# Mutating an antibody Fv against Listeria ribosomal protein uS11

The target was small ribosomal subunit protein uS11 from Listeria monocytogenes serovar 1/2a.

Target sequence: MARKTNTRKRRVKKNIESGIAHIRSTFNNTIVMITDTHGNALAWSSAGSLGFKGSRKSTPFAAQMAAESAAKSAQEHGLKTLEVTVKGPGSGREAAIRALQAAGLEVTAIKDVTPVPHNGCRPPKRRRV

Starting Fv, numbered sequentially along each chain: VH: QVQLQESGPGLVKPSETLSLTCTVSGFSISSGDWHWVRQAPGKGLEWLGVILFNGYTKYNTPFTSRLTISVDTSKNQFSLKLSSVTAADTAVYYCARETGDPFSHWGQGTLVTVSS VL: EIVLTQSPDFQSVTPKEKVTITCRASQSVSKYLHWYQQKPDQSPKLLIKHASELVSGIPSRFSGSGSGTDFTLTINSLEAEDAATYYCQQAFLSPYTFGQGTKLEIK

The predicted pose of the binder on its target:
Amino acid sequence: MARKTNTRKRRVKKNIESGIAHIRSTFNNTIVMITDTHGNALAWSSAGSLGFKGSRKSTPFAAQMAAESAAKSAQEHGLKTLEVTVKGPGSGREAAIRALQAAGLEVTAIKDVTPVPHNGCRPPKRRRV
Amino acid sequence: QVQLQESGPGLVKPSETLSLTCTVSGFSISSGDWHWVRQAPGKGLEWLGVILFNGYTKYNTPFTSRLTISVDTSKNQFSLKLSSVTAADTAVYYCARETGDPFSHWGQGTLVTVSS
Amino acid sequence: EIVLTQSPDFQSVTPKEKVTITCRASQSVSKYLHWYQQKPDQSPKLLIKHASELVSGIPSRFSGSGSGTDFTLTINSLEAEDAATYYCQQAFLSPYTFGQGTKLEIK
């Protein structure tokens, strides 16, 4: 059983040569979304959507597979260069970045956008149960 | 307890297809990722590929045109077919389970000899 | 493809001595480097996962260290039963690859 992606986006081809890869790496999944420079989605994949389960979803191997899938799909739109933003503590972020480069995409910048608590602010409230 | 057992012919003629099955007992096949690894006599270990419970596969590059890994969830089995074999494909073939731990469970291995 | 190079290929060792085996990766594999022991006519057995985590049931004389490209497996006081071939394996990127092996013998 595989989770299906949004098929509408596969019907639209644009010549988008520059974009942004958004890598979200959590303890239980790695998600790779590729957008144009305005944030419009071109392609995405995740370890979960490929069929990895449990802790295997956060492995570098699974992250590589997700990034390869997303990169291949985005290259159908003409993508050549990327900035990469990474978010989260998961272990697959380096593997995903390398997979994008191995697919032939030029990575021009890498930014870690994981939130950092603001000095003098309380952390987000925890749910009470 | 989890056990993996390879089965299939031990002798295959050149140019034919090597076919093996790994039977998994103790856990559902959906509980792991399922690999084939081989070892030519006196040589090191070579990763062949992986299959997930839903049929997603990834193969080592030299094998992409000859290797098929498949899964039968109703039998709790996964299988390997390697076409157009030569003497270079003579090896002990292992099935292995990957979970949160790397290759924590291995079959005992089965020797497949490619010879006329 | 990430190439793993072990050193030495072969070592003859006196019981009770410390043994060190190295594994060098052609590019960083972070902590996703694992060590296996294989005795003759047996399947590989996982010893160390993620560079340094000792697997449950493995004697504490085994330890692993390293990150990135340089990794070490150590056997602090060799026992006769440790005569085997040892392999490192990376699980960072497809394809998974193994080192060429290090064979340990007892003098």

All structures and binding outcomes here were computed predictions, not lab measurements.

## Step 1: VH T99G and VL L93Y

VH T99 only grazed target R56, while VL L93 rested against target Q64 and A95. With VH T99G and VL L93Y, the complex was predicted to form far more readily, and this became the running best.

The glycine stayed at the fringe of target R56. The tyrosine kept the leucine's partners, reached target R98 and A99, and hydrogen-bonded to the A99 backbone. Fuller coverage of that helix plausibly helped, but the two mutations' effects could not be separated.

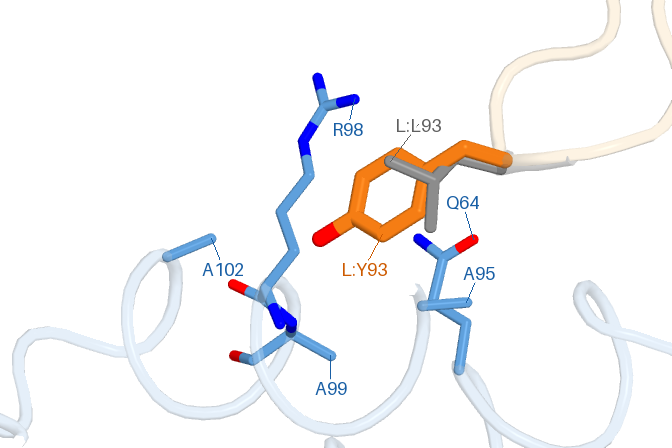
VL L93Y, with the old side chain in gray, the new one in orange, and target Q64, A95, R98, A99 and A102 in blue. In every panel, a dashed line is a polar contact in that particular model; only those that persist from model to model count as bonds in the text.

## Step 2: VH G100D

VH G100D added an acidic side chain where glycine had hardly met target S55. The predicted change in binding was essentially none, so the running best stood.

The aspartate hydrogen-bonded to target S55, but contacts elsewhere lapsed, including a bond from the VH S31 backbone to target R56. Gains and losses may have cancelled.

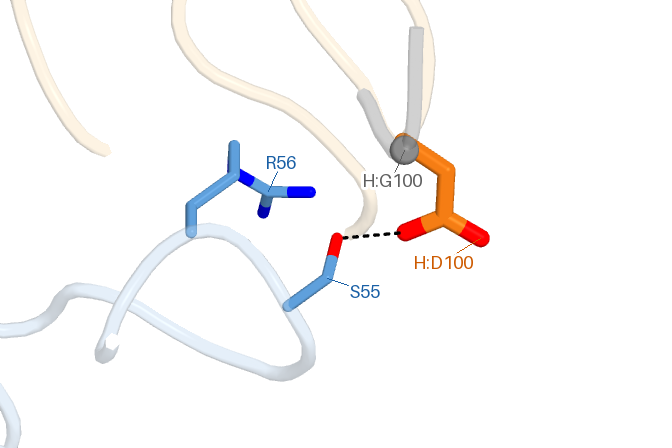
VH G100D beside target S55 and R56.

## Step 3: VH K58Y and VH G100D

VH K58 lay against target F61 and M65 and formed a salt bridge with E68, while VH G100 skimmed target S55. The variant with VH K58Y and G100D was compared with the running best, and its predicted binding was far worse.

The tyrosine retained the packing but lost the salt bridge, and the aspartate again bonded to target S55. Since VH G100D alone had been neutral, losing the positive charge opposite target E68 was the likely cause.

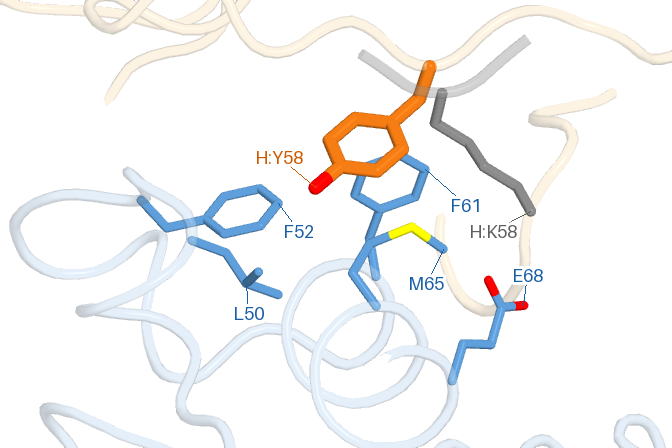
VH K58Y with target F61, M65 and E68.

## Step 4: VL F92Y

VL F92Y added a hydroxyl to a ring that sat against target P60, E94 and A95. With this mutation, the complex was expected to form less readily.

The tyrosine hydrogen-bonded to target E94 and the S91 backbone, and its own backbone bonded to that of F61. However, VL Y32 lost its bond to target S91. Burying a hydroxyl costs it its water partners, and the new bonds may not have repaid both losses.

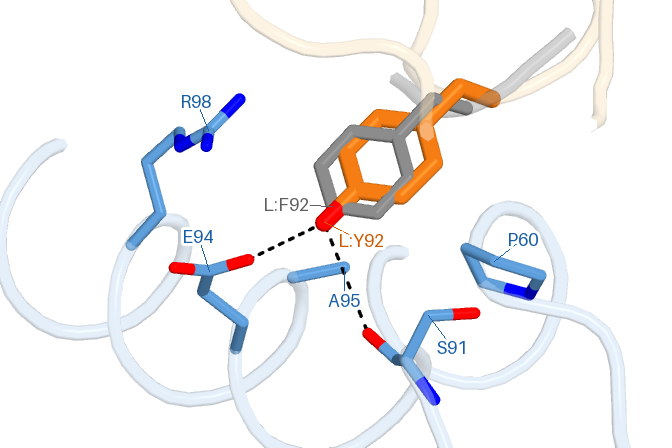
VL F92Y among target P60, S91, E94 and A95.

## Step 5: VH G100D and VL F92Y

This step combined VH G100D, where glycine brushed target S55, with VL F92Y, where phenylalanine contacted target P60, E94 and A95. The computed effect on binding was negligible, and neither mutation was kept.

The aspartate bonded to both the side chain and backbone of target S55, and VH E98 gained a salt bridge to target R56. The tyrosine touched target P60 and made the backbone bond to F61. Better contacts around target S55 and R56 may have offset the tyrosine's cost.

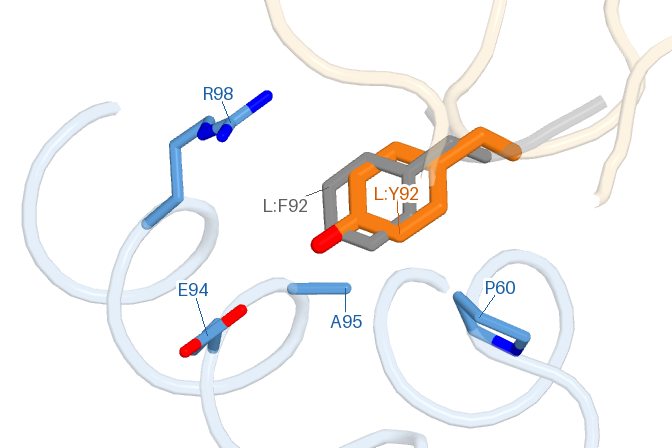
VL F92Y near target P60, E94, A95 and R98.

## Step 6: VH L52S and VH N54T

In CDR-H2, VH L52 covered target G51 and F52, and VH N54 hydrogen-bonded to the backbone of target L50. Set against the running best, the variant with VH L52S and N54T was predicted to bind far worse.

Both new residues contacted only target G51. Serine gave up hydrophobic contact with target F52 and threonine missed the backbone bond, so either loss could have mattered.

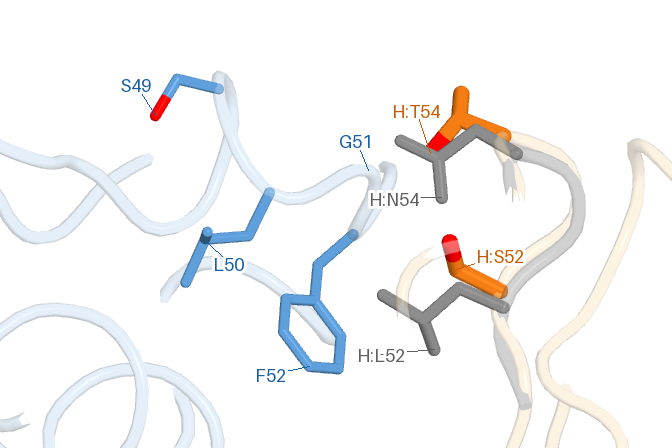
VH L52S and N54T alongside target S49, L50, G51 and F52.

## Step 7: VH G32E and VH N54L

VH G32E replaced a glycine at the edge of target R56, and VH N54L replaced the asparagine bonded to the target L50 backbone. Given both mutations, the complex was predicted to form far less readily.

The Fv could not be placed reliably, so its contacts explained nothing. On chemistry alone, glutamate might have crowded CDR-H1, and a leucine side chain cannot hydrogen-bond.

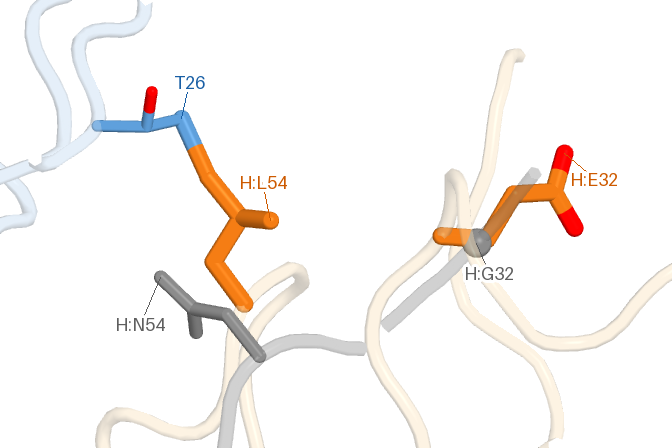
VH G32E and N54L with target T26, the old binder overlaid on the new pose.

## Step 8: VH G99Q and VL Y93L

VH G99 scarcely reached target R56, whereas VL Y93 spanned target Q64, A95, R98 and A99. The predicted binding change for VH G99Q with VL Y93L was a large decrease.

The Fv shifted on the target. The glutamine met target V129, the leucine held only target Q64 and R98, and VH D33 lost its packing against target F52 and R56. The long glutamine may have displaced the Fv, though it was never tested alone.

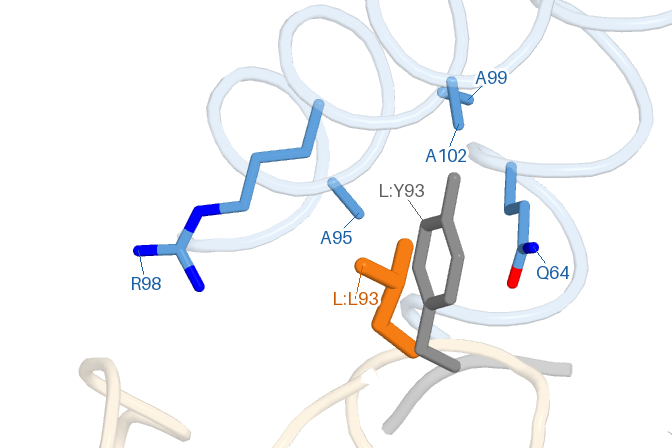
VL Y93L with target Q64, A95, R98 and A99.

## Step 9: VH G100D and VL S94G

VH G100 made little contact with target S55, while VL S94 leaned on target F61 and bonded through its backbone to Q64. The variant with VH G100D and VL S94G was judged slightly better in predicted binding and became the running best.

The aspartate engaged the side chain and backbone of target S55. The new glycine preserved the bond to target Q64, and VL F92 gained a backbone bond to target F61. As the aspartate alone had been neutral, glycine may have helped CDR-L3 settle, possibly only in this pairing.

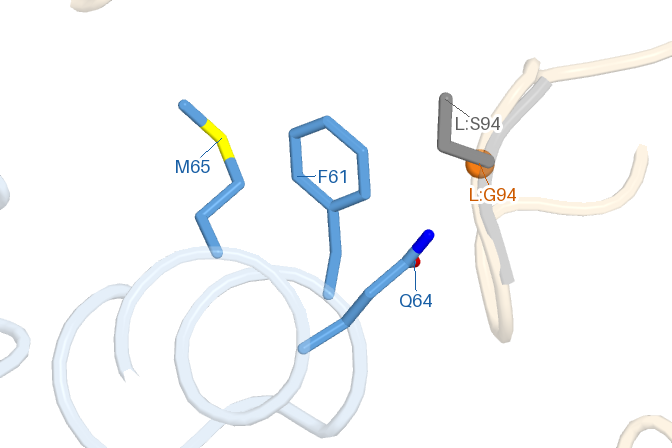
VL S94G beside target F61, Q64 and M65.

## Step 10: VH N54K

VH N54K put lysine in place of the asparagine bonded to the target L50 backbone. With this mutation, the complex was expected to form slightly more readily, and it was carried forward as the running best.

The lysine bonded to the backbone of target S49 and lay along G51. Exposed carbonyls at a helix's C-terminal end suit a positive charge, which may explain the small gain.

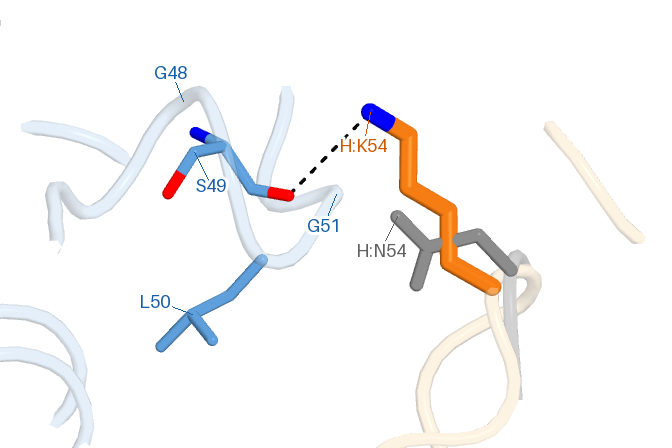
VH N54K next to target G48, S49, L50 and G51.

## Step 11: VH D33Y and VH Y56W

VH D33 touched target F52 and formed a salt bridge with R56, while VH Y56 rested on target L50. The modelled result of VH D33Y with Y56W was a decrease in binding.

The new tyrosine contacted target F52 and R56 and bonded to the K53 backbone, and the tryptophan spread across target L50, M65 and S69. That extra surface apparently did not make up for losing the salt bridge and the bond from VH K54 to target S49. Neither mutation was isolated.

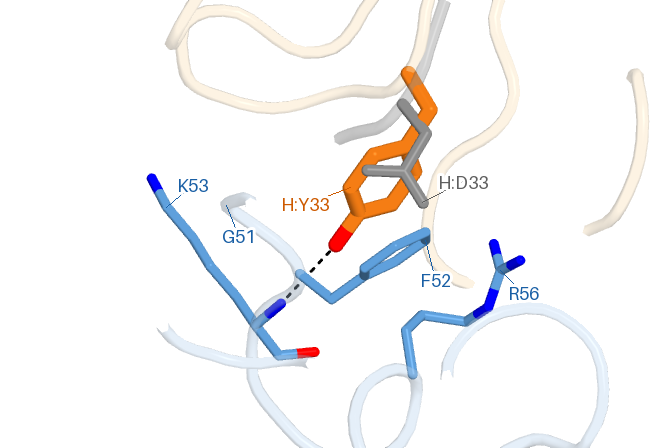
VH D33Y among target G51, F52, K53 and R56.

## Step 12: VH D100G and VL Y93I

VH D100 bonded to target S55, and VL Y93 covered target Q64, A95, R98 and A99. Compared with the running best, the variant with VH D100G and VL Y93I came out slightly worse in predicted binding.

The glycine lost the bonds to target S55, and the isoleucine only brushed target P60, F61, Q64 and A95. Thinner contact at either site could account for the dip.

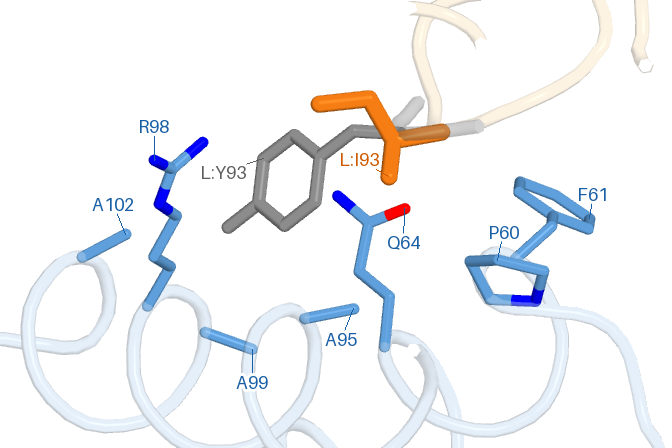
VL Y93I with target P60, F61, Q64, A95, R98 and A99.

## Step 13: VL F92Y and VL Y93L

VL F92 sat on target P60 with a backbone bond to F61, and VL Y93 stretched from target Q64 to A99. With VL F92Y and Y93L, the complex was predicted to form about as readily, leaving the running best unchanged.

VL Y92 matched the phenylalanine's contacts, while the leucine touched only target P60 and Q64. New bonds to target R56, from the VH G99 backbone and the VH D100 carboxylate, may have compensated. In this setting, VL Y93 appeared dispensable.

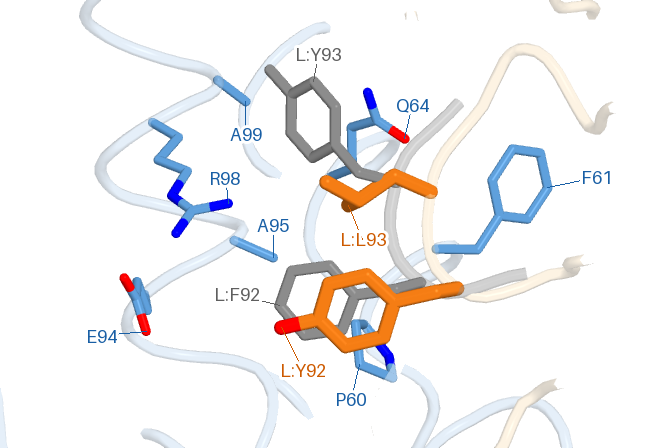
VL F92Y and Y93L near target P60, F61, Q64, A95 and A99.

## Step 14: VH E98Y

VH E98Y replaced a glutamate that lay against target R56 and paired with its charge. Computed binding showed no real change, and the mutation was not kept.

The tyrosine hardly met target R56, and VH D100 lost its bonds to target S55. Meanwhile, VH Y56 and T57 picked up target R3 and M1. These may have balanced the losses, although contacts with a chain terminus deserve caution.

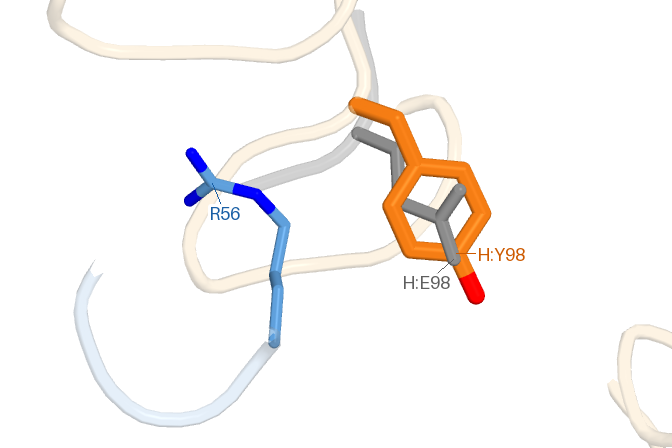
VH E98Y beside target R56.

## Step 15: VH K54D and VL Y93L

VH K54 contacted target G51 and the S49 backbone, while VL Y93 lay across target Q64, A95, R98 and A99. Weighed against the running best, the variant with VH K54D and VL Y93L was predicted to bind far worse.

The aspartate left that site and bonded through its backbone to target R3, and the leucine lost target A99. Since the leucine had been tolerated in step 13, albeit with a different partner, a negative charge near the helix-end carbonyls was the likelier problem.

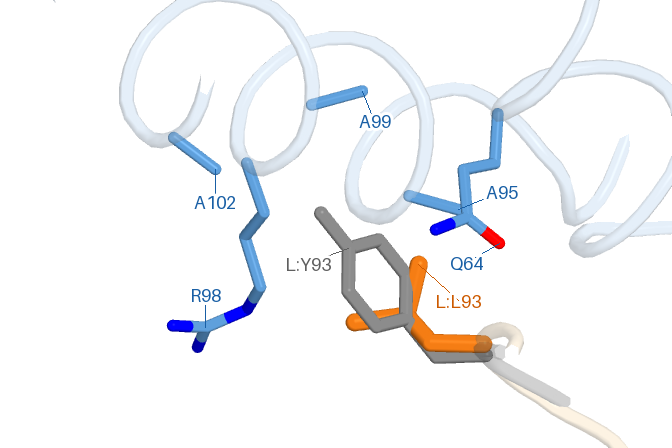
VL Y93L facing target Q64, A95, R98 and A99.

## Step 16: VH G99T and VH D100G

VH G99T and D100G restored the starting CDR-H3, replacing a glycine that grazed target R56 and an aspartate bonded to target S55. The predicted binding change was about nil, so the running best stayed.

The threonine only skimmed target R56, and the glycine S55 and R56. This suggested that neither CDR-H3 mutation was essential once the others were present.

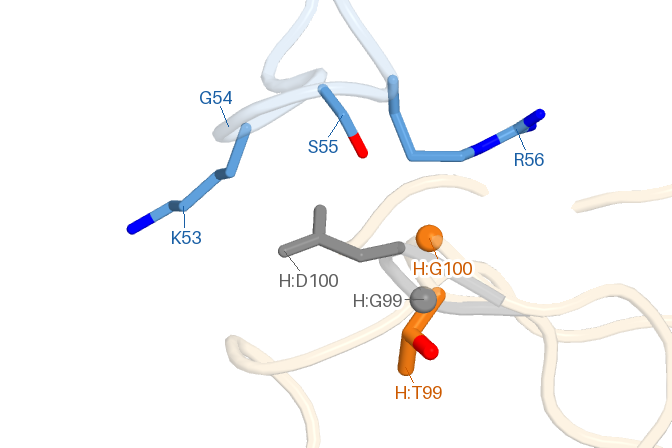
VH G99T and D100G with target K53, G54, S55 and R56.

## The final design and the target's preferences

The overall best came from step 10 and carried VH N54K, T99G and G100D with VL L93Y and S94G. It was predicted to bind far better than the start, with a confidently modelled interface.

Final Fv: VH: QVQLQESGPGLVKPSETLSLTCTVSGFSISSGDWHWVRQAPGKGLEWLGVILFKGYTKYNTPFTSRLTISVDTSKNQFSLKLSSVTAADTAVYYCAREGDDPFSHWGQGTLVTVSS VL: EIVLTQSPDFQSVTPKEKVTITCRASQSVSKYLHWYQQKPDQSPKLLIKHASELVSGIPSRFSGSGSGTDFTLTINSLEAEDAATYYCQQAFYGPYTFGQGTKLEIK

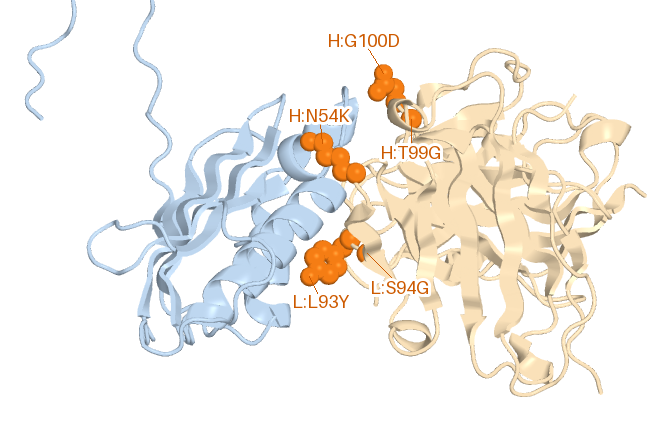
The final complex, with the target in pale blue, the binder in pale orange and the side chains that differ from the start as orange spheres.

The predictions favored a hydrophobic center, with VH L52 on target L50 and F52, VH V50 and VL Y96 on target F61, and VL F92 on target P60. Around it they favored matched charges: VH D33 opposite target R56, VH K58 opposite target E68, and VH K54 at the target S49 backbone. Tyrosine at VL 93 gave the fullest coverage of the target helix from A95 to A99, though it was not indispensable. VL G94 with VH D100 added a little, and VH 99 accepted glycine or threonine.

The predictions argued against tyrosine at VH 58, and against VL F92Y on its own. Variants that shrank VH L52, put threonine, leucine or aspartate at VH 54, placed glutamine at VH 99, or enlarged VH D33 and Y56 also fared poorly, though all involved paired mutations. Overall, the predictions favored preserving the central packing and the charged contacts of CDR-H1 and CDR-H2 over trading them for larger aromatic surfaces.